# Reading a nanobody interface with a Streptomyces oxidase family protein

The target is a pyridoxamine 5'-phosphate oxidase family protein from Streptomyces.

Target sequence: MKSDPAVTTPSSPAVSMPGRQMEELSADEALQLLGTVELGRIVFTRHALPAVRPVNHLLDAGDIIVQVQDGSTLAAVLAAQGDAGVVVAYEADVIDQGERLGWSVVATGYATVVTAPSEIERYGHLLQPWVEGTASGAIRIRPDIVTGFRLRESST

Starting nanobody (both chains are numbered sequentially): QVQLVESGGGLVQPGGSLRLSCAASGFTLSNSIMGWYRQAPGKQRELVARFGDLNIAAYADSVKGRFTISGDNAKNTVYLQMNSLKPEDTAVYYCNARVNTYYPNTPVEYYWGQGTQVTVSS

Backbone model:
Amino acid sequence: MKSDPAVTTPSSPAVSMPGRQMEELSADEALQLLGTVELGRIVFTRHALPAVRPVNHLLDAGDIIVQVQDGSTLAAVLAAQGDAGVVVAYEADVIDQGERLGWSVVATGYATVVTAPSEIERYGHLLQPWVEGTASGAIRIRPDIVTGFRLRESST
Amino acid sequence: QVQLVESGGGLVQPGGSLRLSCAASGFTLSNSIMGWYRQAPGKQRELVARFGDLNIAAYADSVKGRFTISGDNAKNTVYLQMNSLKPEDTAVYYCNARVNTYYPNTPVEYYWGQGTQVTVSS
């Protein structure tokens, strides 16, 4: 068993805890990161006020498909708009609070209700792998603007 | 072509352990939600474990604390470590993937492996 080499202590007289740098993500990188998680937050307007709901999602051909329950506030807002849809933001992140590392992404675009019966059935199976449940719907968000950032350790 | 190939099944005594492997090709694990399902004779296929978020796994209540799902991105392989096996764990175990898609005309789909038999008996 060979011994480990000695670990040298930092010699910099101004050594501090590592800082964090915020690096902008490209739209493609941000969308790819969004696809690595299942949960996000949809931000929409109800009665001229912002509302935020945690939801499950998947990516289908670059669109964000979101599960929604019948009777939810979000379902009601979209039903009132019909095919016109509403502008929403969709946010997802992985950030370690202790390490302060990770990423956050936001996609902004129009949300519309998925209405084709075959697509409703298809997304129901894709979004709910283990819940036998009441009928649920799906919302399609087409990302028009995709932004994001990554928190990294600074190399001081 | 997306392909999932399970291995590691077999016959084991109650209280024993097995590790199932699912080798994936045609996509990267980070772009997918991976899961293990099982089907006992005469029963519907049921979800056992799911692994999709970077560090978040979910388990059926019947296997919590006994089974662990994990992934190895370098080998593009997902594992199911099954400990403290019981006769009721006897089933064909299937690997499943839901692969997110990012480009037009590439619809999201889910894929299944061929299954591997796990038998727990004296």
């Amino acid at each position: 068993m060979k011994s480990d080499p000695a670990v040298t202590t930092p010699s910099s007289p101004a050594v501090s805890m590592p800082g964090r740098q915020m690096e902008e993500l490209s739209a493609d990188e941000a969308l790819q990161l969004l696809g690595t998680v299942e949960l996000g937050r949809i931000v929409f307007t109800r009665h001229a006020l912002p509302a935020v709901r945690p939801v499950n999602h998947l990516l289908d051909a670059g669109d964000i498909i979101v599960q929604v329950q019948d009777g939810s506030t979000l379902a009601a807002v979209l039903a009132a708009q019909g095919d016109a849809g509403v502008v929403v933001a969709y946010e997802a992140d992985v950030i370690d609070q202790g390490e302060r590392l990770g990423w956050s992404v936001v996609a902004t675009g129009y949300a519309t209700v998925v209405t084709a019966p075959s697509e409703i059935e298809r997304y129901g199976h894709l979004l709910q792998p283990w819940v036998e449940g009441t009928a649920s719907g799906a919302i399609r968000i087409r990302p028009d603007i995709v932004t994001g950032f990554r928190l990294r350790e600074s190399s001081t | 072509q997306v392909q999932l190939v399970e291995s590691g099944g077999g016959l084991v005594q109650p209280g024993g352990s097995l590790r199932l492997s699912c080798a994936a090709s045609g996509f990267t694990l980070s772009n997918s939600i991976m899961g293990w399902y099982r089907q006992a004779p005469g029963k519907q296929r049921e979800l056992v474990a799911r692994f999709g978020d970077l560090n978040i796994a979910a388990y059926a209540d019947s296997v919590k604390g006994r089974f662990t799902i994990s992934g190895d991105n370098a080998k593009n392989t997902v594992y199911l470590q099954m400990n403290s096996l019981k006769p009721e764990d006897t089933a064909v175990y299937y690997c499943n993937a839901r692969v997110n898609t990012y480009y037009p005309n590439t619809p999201v789909e889910y894929y299944w492996g061929q299954g591997t038999q796990v038998t727990v008996s004296s």

Every structure and every effect on binding here is a computational prediction, not a measurement.

## CDR3 and the target strand

What do Thr101Ser and Tyr110Glu do to the starting design? In CDR3, Thr101 pairs its backbone with target Leu59, Ala61 and Gly62, while Tyr110 rests on target His125 and Leu126.

Predicted binding is improved, and this variant becomes the running best. Ser101 keeps the pairing, Glu110 hydrogen-bonds to His125 while still touching Leu126, and binder Thr106 gains a backbone bond to Ala61. The loop may sit better along the strand, though neither replacement can take sole credit.

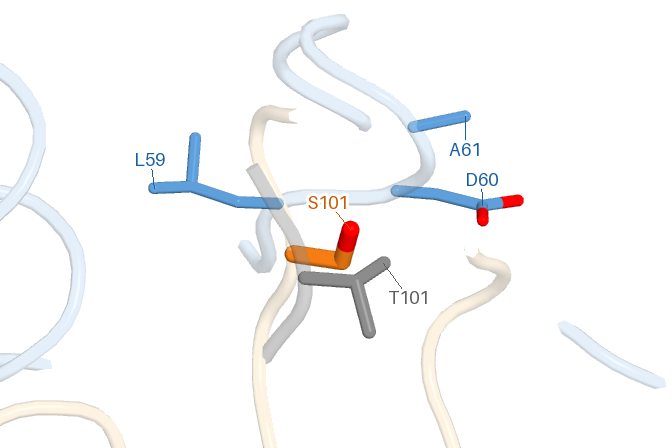
Thr101Ser beside target Leu59, Asp60 and Ala61, with the old side chain gray, the new one orange and target residues blue. Here and below, any dashes link polar atoms that lie close in one sampled model; the text goes by what most predictions agree on, which may be fewer bonds.

How does the running best respond to Ala58Arg and Tyr103Arg? Ala58 in CDR2 lies against target Trp130, and Tyr103 in CDR3 grazes target Ala61 and Gly62.

The modelled interface improves, and both replacements are carried forward. Each arginine touches the same residues as its predecessor, so the contacts leave the gain unexplained.

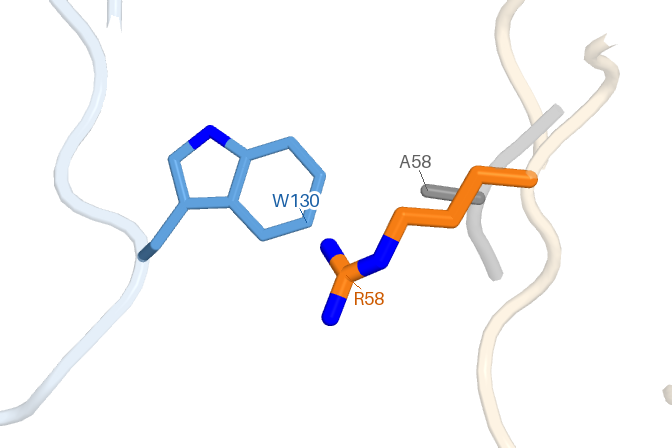
Ala58Arg beside target Trp130.

What follows from Arg50Lys, Arg58Pro, Pro104Lys and Val108Gly together? In CDR2, Arg50 forms a salt bridge with target Glu38, and Arg58 leans on target Trp130. In CDR3, Pro104 skims target Ala61, while Val108 contacts target Leu58 and Asp60 and makes backbone hydrogen bonds to Asp60 and Arg122.

Predicted binding is sharply reduced, and the variant is discarded. No reliable pose emerges, so the cause is uncertain. Glycine removes a packing side chain, and exchanging prolines could reshape either loop.

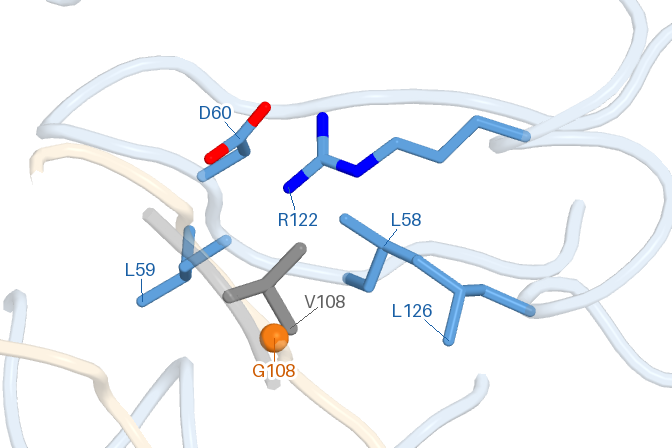
Val108Gly, laid onto the earlier pose, near target Leu58, Asp60 and Arg122.

## CDR2 and CDR3 across the site

What is the effect of Asp53Ala with Thr106Arg? Asp53 in CDR2 shares a backbone bond with target Thr36, touches target Val94 and hydrogen-bonds to target Trp103. Thr106 in CDR3 bonds to the backbone of target Ala61.

The variant is predicted to bind more weakly and is set aside. Ala53 only brushes target Thr36 and Val37, while Arg106 keeps its backbone bond. A looser CDR2 may be responsible, despite a new bond from binder Arg58 to the backbone of target Pro129.

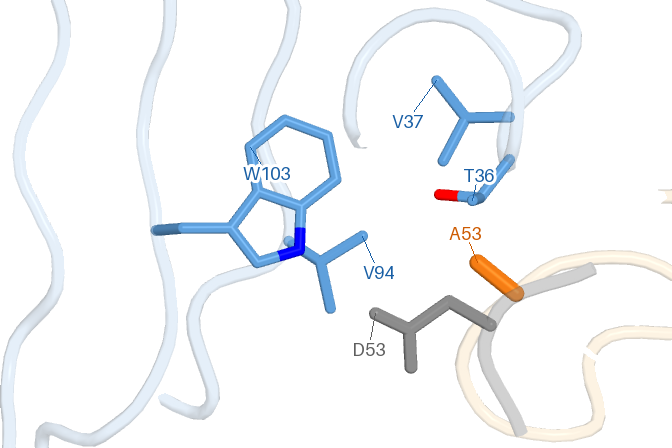
Asp53Ala with target Thr36, Val37, Val94 and Trp103.

How do Ile56Tyr and Arg98Tyr fare? Ile56 in CDR2 touches target Val94. Arg98 in CDR3 forms a salt bridge with target Glu38, lies against target Leu58 and hydrogen-bonds to the backbones of target His57 and Leu126.

The modelled interface deteriorates greatly, and neither is kept. Tyr56 meets target Trp130 instead, while Tyr98 touches Leu126 and bonds to target Gln128. A neutral ring cannot reproduce arginine's charge and spread of hydrogen bonds, which probably contributes to the loss.

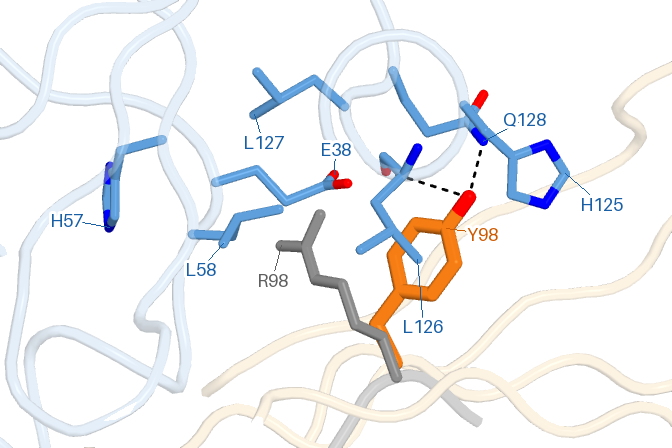
Arg98Tyr among target Glu38, His57, Leu58, Leu126 and Gln128.

What happens with Ser101Asp and Val108Ile? Ser101 pairs with the backbone of target Leu59, Ala61 and Gly62, and Val108 sits against target Leu58, Asp60 and Arg122.

The pair is predicted to weaken binding severely and is dropped. Asp101 has no stable target contact, Ile108 retains only Asp60, and binder Arg98 loses target His57 and Leu58. A negative charge near Asp60 may push the loop off the strand, though the bulkier isoleucine could also contribute.

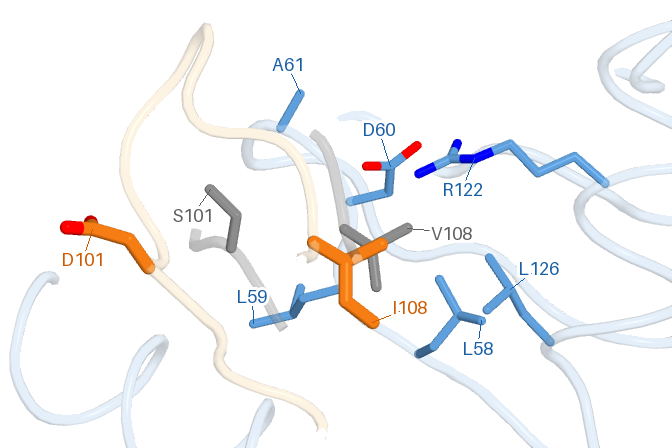
Val108Ile and Ser101Asp near target Leu58, Leu59, Asp60, Ala61 and Arg122.

Where do Gly52Ser and Pro107Tyr lead? Gly52 in CDR2 lightly touches target Thr36, and Pro107 in CDR3 skims target Asp60, Ala61 and Arg122.

Predicted binding is reduced, so the running best stands. Ser52 bonds to the backbone of Thr36, but neighboring Asp53 loses its bonds to target Thr36 and Trp103. Tyr107 makes only glancing contact. The new bond may come at the expense of existing ones, and losing proline may loosen CDR3.

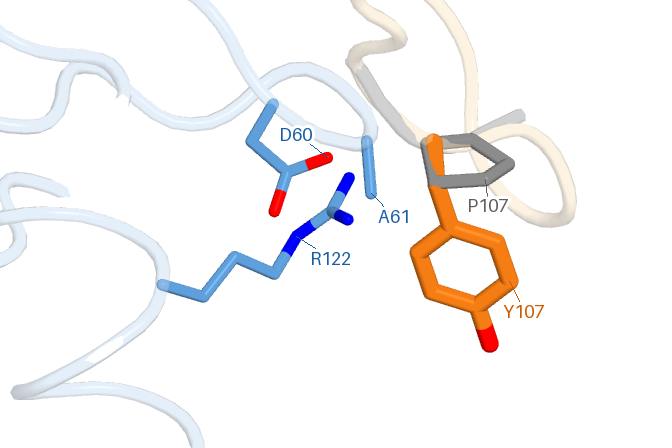
Pro107Tyr beside target Asp60, Ala61 and Arg122.

What about Asp53Ala paired with Arg103Ser? Binder Asp53 engages target Thr36, Val94 and Trp103, whereas binder Arg103 just reaches target Ala61 and Gly62.

Binding is predicted to be weaker, and the variant is not kept. Ala53 holds on to Thr36 but gives up Val94 and Trp103, and Ser103 remains peripheral. Those lost contacts may matter when nothing compensates for them.

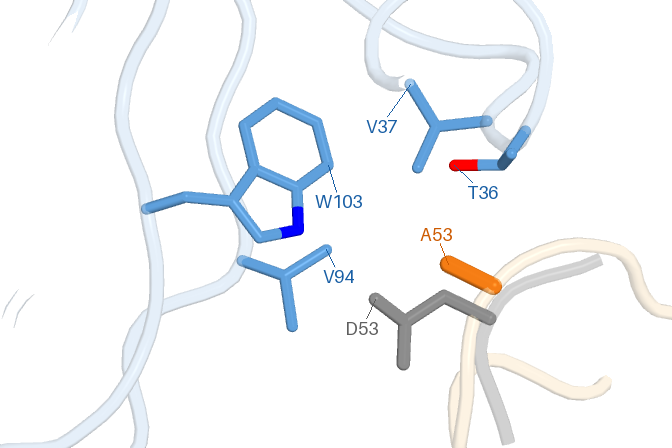
Asp53Ala near target Thr36, Val37, Val94 and Trp103.

## The helix around target Gln32 and the loop beyond it

What results from Ser30His, Arg98Leu, Tyr102Phe and Glu110Asp? Ser30 in CDR1 grazes target Thr36, and Arg98 links target Glu38, His57, Leu58 and Leu126. Tyr102 in CDR3 lies on target helix residues Asp28, Leu31 and Gln32, while Glu110 meets target His125 and Leu126.

The predicted interface deteriorates badly, and all four are dropped. The binder cannot be placed with confidence. Leucine can form neither the salt bridge nor the side-chain hydrogen bonds of Arg98, making it a plausible but unproven cause.

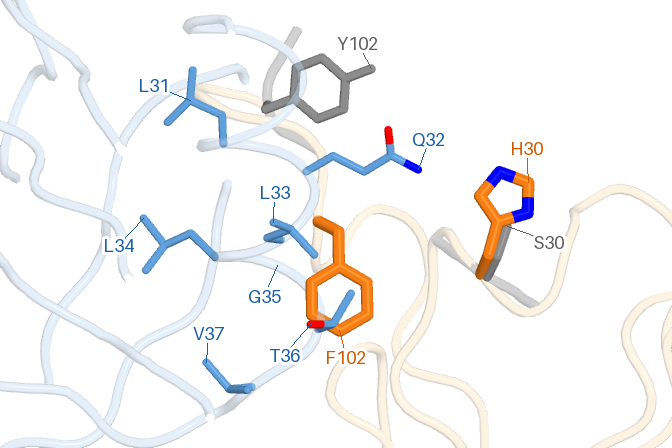
Tyr102Phe and Ser30His, laid onto the earlier pose, near target Leu31, Gln32, Gly35 and Thr36.

How does the design respond to Leu29Ile, Asn31Leu, Asp53Ala and Leu54Gly? Binder Leu29 and Asn31 in CDR1 and Leu54 in CDR2 have no lasting target contact. Asp53 engages target Thr36, Val94 and Trp103.

This variant is predicted to bind more tightly and becomes the running best. Binder Leu31 now rests on target Gln32, and Ala53 lies against Thr36 with its backbone bond intact. Ile29 stays clear of the target, Gly54 brushes Val94, and binder Ile56 leaves Val94. Since Asp53Ala also appears in two weaker variants, its companions probably make the difference, perhaps through added helix packing or a more flexible CDR2.

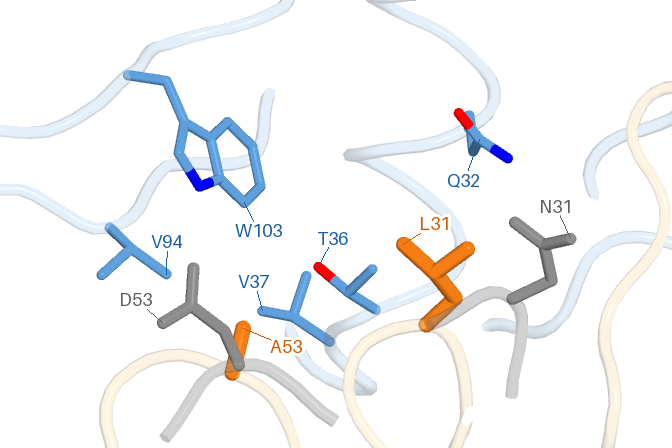
Asp53Ala and Asn31Leu with target Gln32, Thr36, Val94 and Trp103.

What do Ser101Asp and Tyr102Arg do to this running best? Ser101 pairs with target Leu59, Ala61 and Gly62, and Tyr102 covers target Asp28, Leu31 and Gln32.

Predicted binding is reduced, and neither is retained. Both new residues merely graze Gln32, while binder Pro104 moves onto target Leu31 and Gly62. CDR3 appears to have slipped, and for a second time Asp101 accompanies loss of the strand pairing at that position.

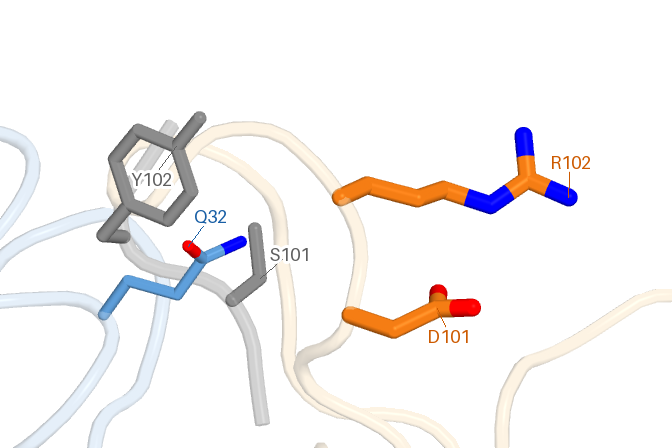
Tyr102Arg and Ser101Asp beside target Gln32, with the old binder laid onto the new pose.

What comes of Ala53Ser and Tyr102Val? Ala53 touches target Thr36 and bonds to its backbone, while Tyr102 rests on the target helix.

Predicted binding is essentially unchanged, and the running best stays. Ser53 keeps the Thr36 contacts. Val102 reaches target Leu31 and Gln32 but not Asp28, and binder Leu31 loses Gln32. A smaller nonpolar side chain at 102 seems adequate here.

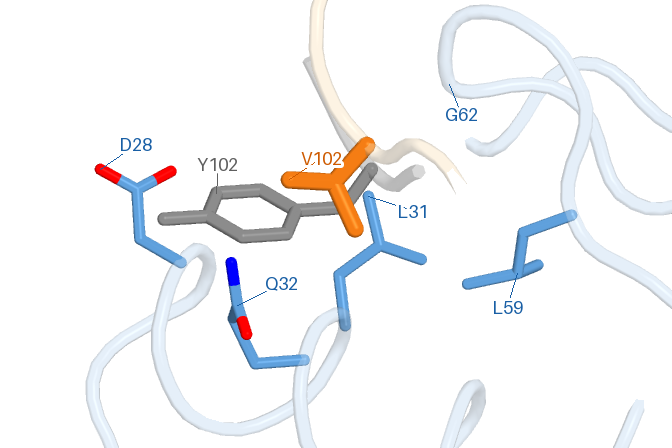
Tyr102Val against target Asp28, Leu31 and Gln32.

How do Ala53Gln and Arg103Ile compare? Ala53 sits on target Thr36, and binder Arg103 skims target Ala61 and Gly62.

The modelled interface is about as good as before, and the variant is not adopted. Gln53 keeps the backbone bond without the packing, and Ile103 stays at the margin. Neither side chain appears critical in this setting.

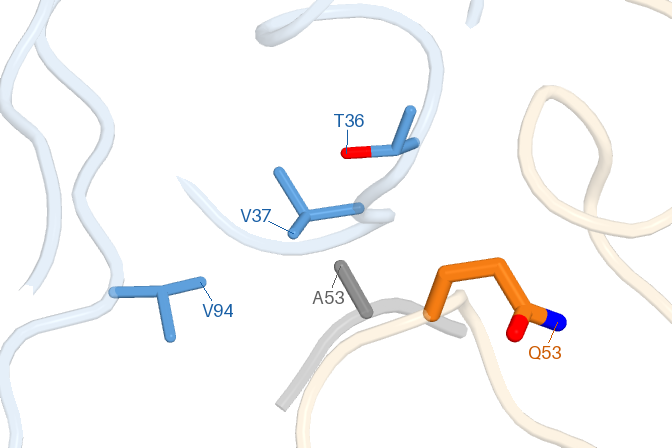
Ala53Gln near target Thr36, Val37 and Val94.

## Around target Glu38 and Leu126

What follows from Gly52His, Ala53Val, Arg98Gly and Asn100Asp? Gly52 and Ala53 adjoin target Thr36, and Arg98 spans target Glu38, His57, Leu58 and Leu126. Asn100 in CDR3 hydrogen-bonds to the backbones of target Gly35 and Leu59 and also touches target Leu58.

The set is predicted to weaken binding drastically and is discarded. No dependable pose is found, so blame cannot be assigned. Glycine removes Arg98's side-chain network, and aspartate lacks asparagine's hydrogen-bond-donating amide.

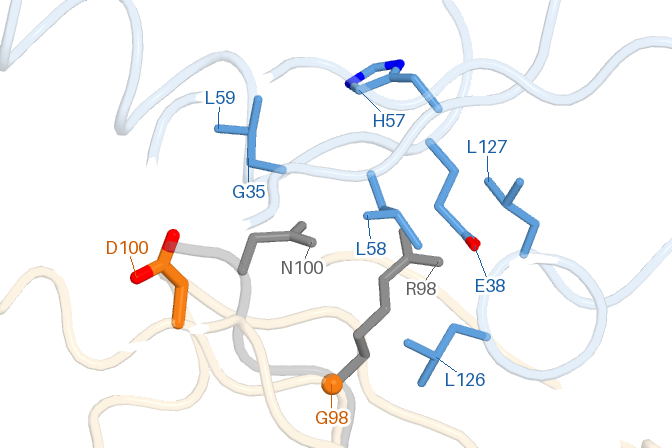
Asn100Asp and Arg98Gly, laid onto the earlier pose, near target Gly35, Glu38, His57, Leu59 and Leu126.

What is the effect of Ile33Tyr with Tyr102Ile? Ile33 in CDR1 nestles against target Thr36, Val37 and Glu38, while Tyr102 lies on target Asp28, Leu31 and Gln32.

The variant is predicted to bind much more weakly and is set aside. Both new residues keep those partners, and Tyr33 adds a hydrogen bond to Glu38, but binder Arg98 no longer packs against Glu38. The contacts hardly explain so large a drop. Because valine is tolerated at 102, crowding by the ring at 33 is a reasonable guess.

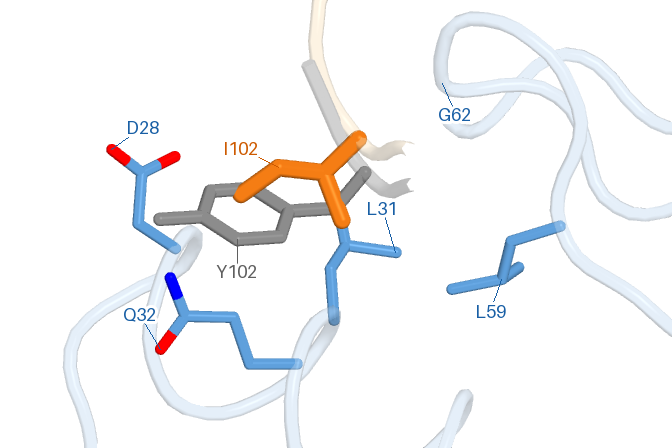
Tyr102Ile against target Asp28, Leu31 and Gln32.

And Ile33His with Tyr102Glu? Again, Ile33 starts against target Thr36, Val37 and Glu38, and Tyr102 against the target helix.

Predicted binding is greatly reduced, and the running best holds. His33 bonds to the backbone of Thr36 but loses Val37, and binder Arg50 and Arg98 both stop packing on Glu38. Glu102 makes only a backbone bond to target Gln32. A ring at 33 may again disturb the Glu38 site, while glutamate probably suits neither nonpolar Leu31 nor acidic Asp28 on the target.

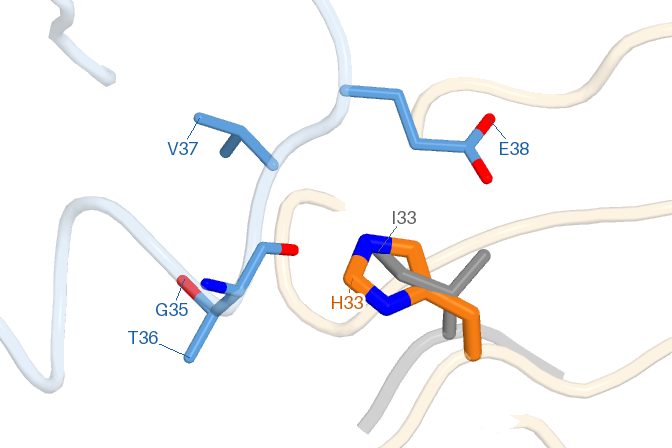
Ile33His beside target Thr36, Val37 and Glu38.

What happens when Arg98Lys and Glu110Asp preserve both charges? Arg98 engages target Glu38, His57, Leu58 and Leu126, and Glu110 now simply rests on Leu126.

The modelled interface deteriorates, and neither is kept. Asp110 still touches Leu126. Lys98 retains the salt bridge and the Leu126 bond but loses His57 and Leu58, suggesting that arginine's broad, flat tip matters beyond its charge.

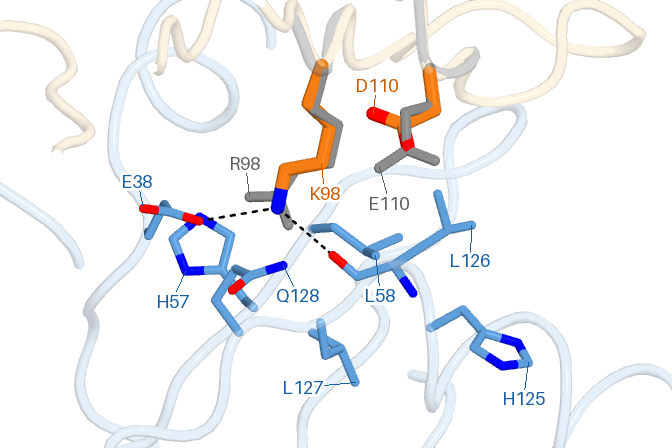
Arg98Lys and Glu110Asp near target Glu38, His57, Leu58 and Leu126.

How do Ser101Gly and Glu110Ser fare? Ser101 pairs with the backbone of target Leu59, Ala61 and Gly62, and Glu110 lies on target Leu126.

Predicted binding is about the same, so the running best remains. Gly101 preserves the pairing, and Ser110 only grazes Leu126. Binder Arg103 gains a backbone bond to Gly62, while binder Val108 loses its bond to target Arg122. Position 101 seems to work mainly through its backbone.

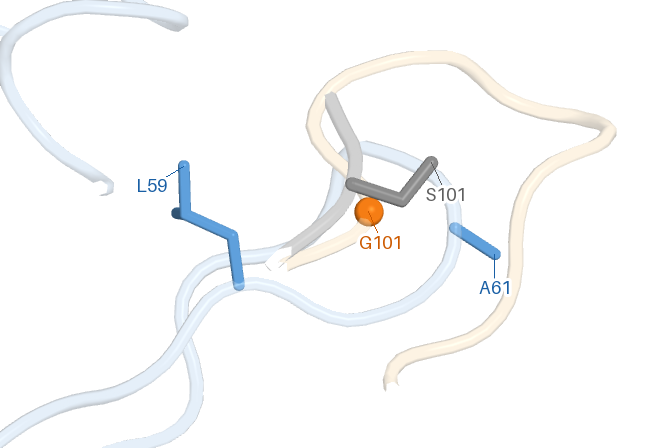
Ser101Gly beside target Leu59 and Ala61.

## What the predictions favor

The best design overall carries Leu29Ile, Asn31Leu, Asp53Ala, Leu54Gly, Ala58Arg, Thr101Ser, Tyr103Arg and Tyr110Glu. It is predicted to bind far more tightly than the starting nanobody, with a confidently modelled interface.

Its sequence: QVQLVESGGGLVQPGGSLRLSCAASGFTISLSIMGWYRQAPGKQRELVARFGAGNIARYADSVKGRFTISGDNAKNTVYLQMNSLKPEDTAVYYCNARVNSYRPNTPVEEYWGQGTQVTVSS

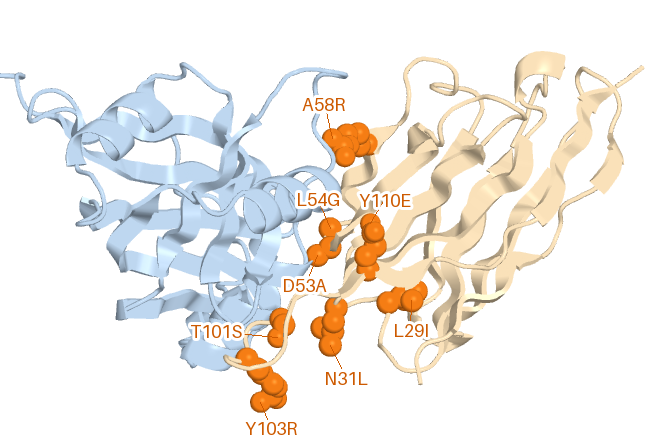
The final complex, with the target pale blue, the binder pale orange and side chains that differ from the start as orange spheres.

The predictions favor a CDR3 whose backbone follows target Leu59 to Gly62. That goes with a small, uncharged residue at binder 101, with Asn100 bonding to target Gly35 and Leu59, and with Val108 against target Asp60. Arginine is preferred at 98, where it joins target Glu38 to the backbones of His57 and Leu126. Binder Arg50 and the compact, nonpolar Ile33 complete the Glu38 site.

The target helix suits uncharged packing residues, such as tyrosine or valine at binder 102 and leucine at binder 31. Position 53 accepts alanine, serine or glutamine in the final setting, each keeping the backbone bond to target Thr36. Binder positions 103 and 110 also allow some variety.

Because every variant combines replacements, these preferences are inferences. The predictions argue against replacing Arg98, placing aspartate at 101, putting a charge at 102 or introducing a ring at 33.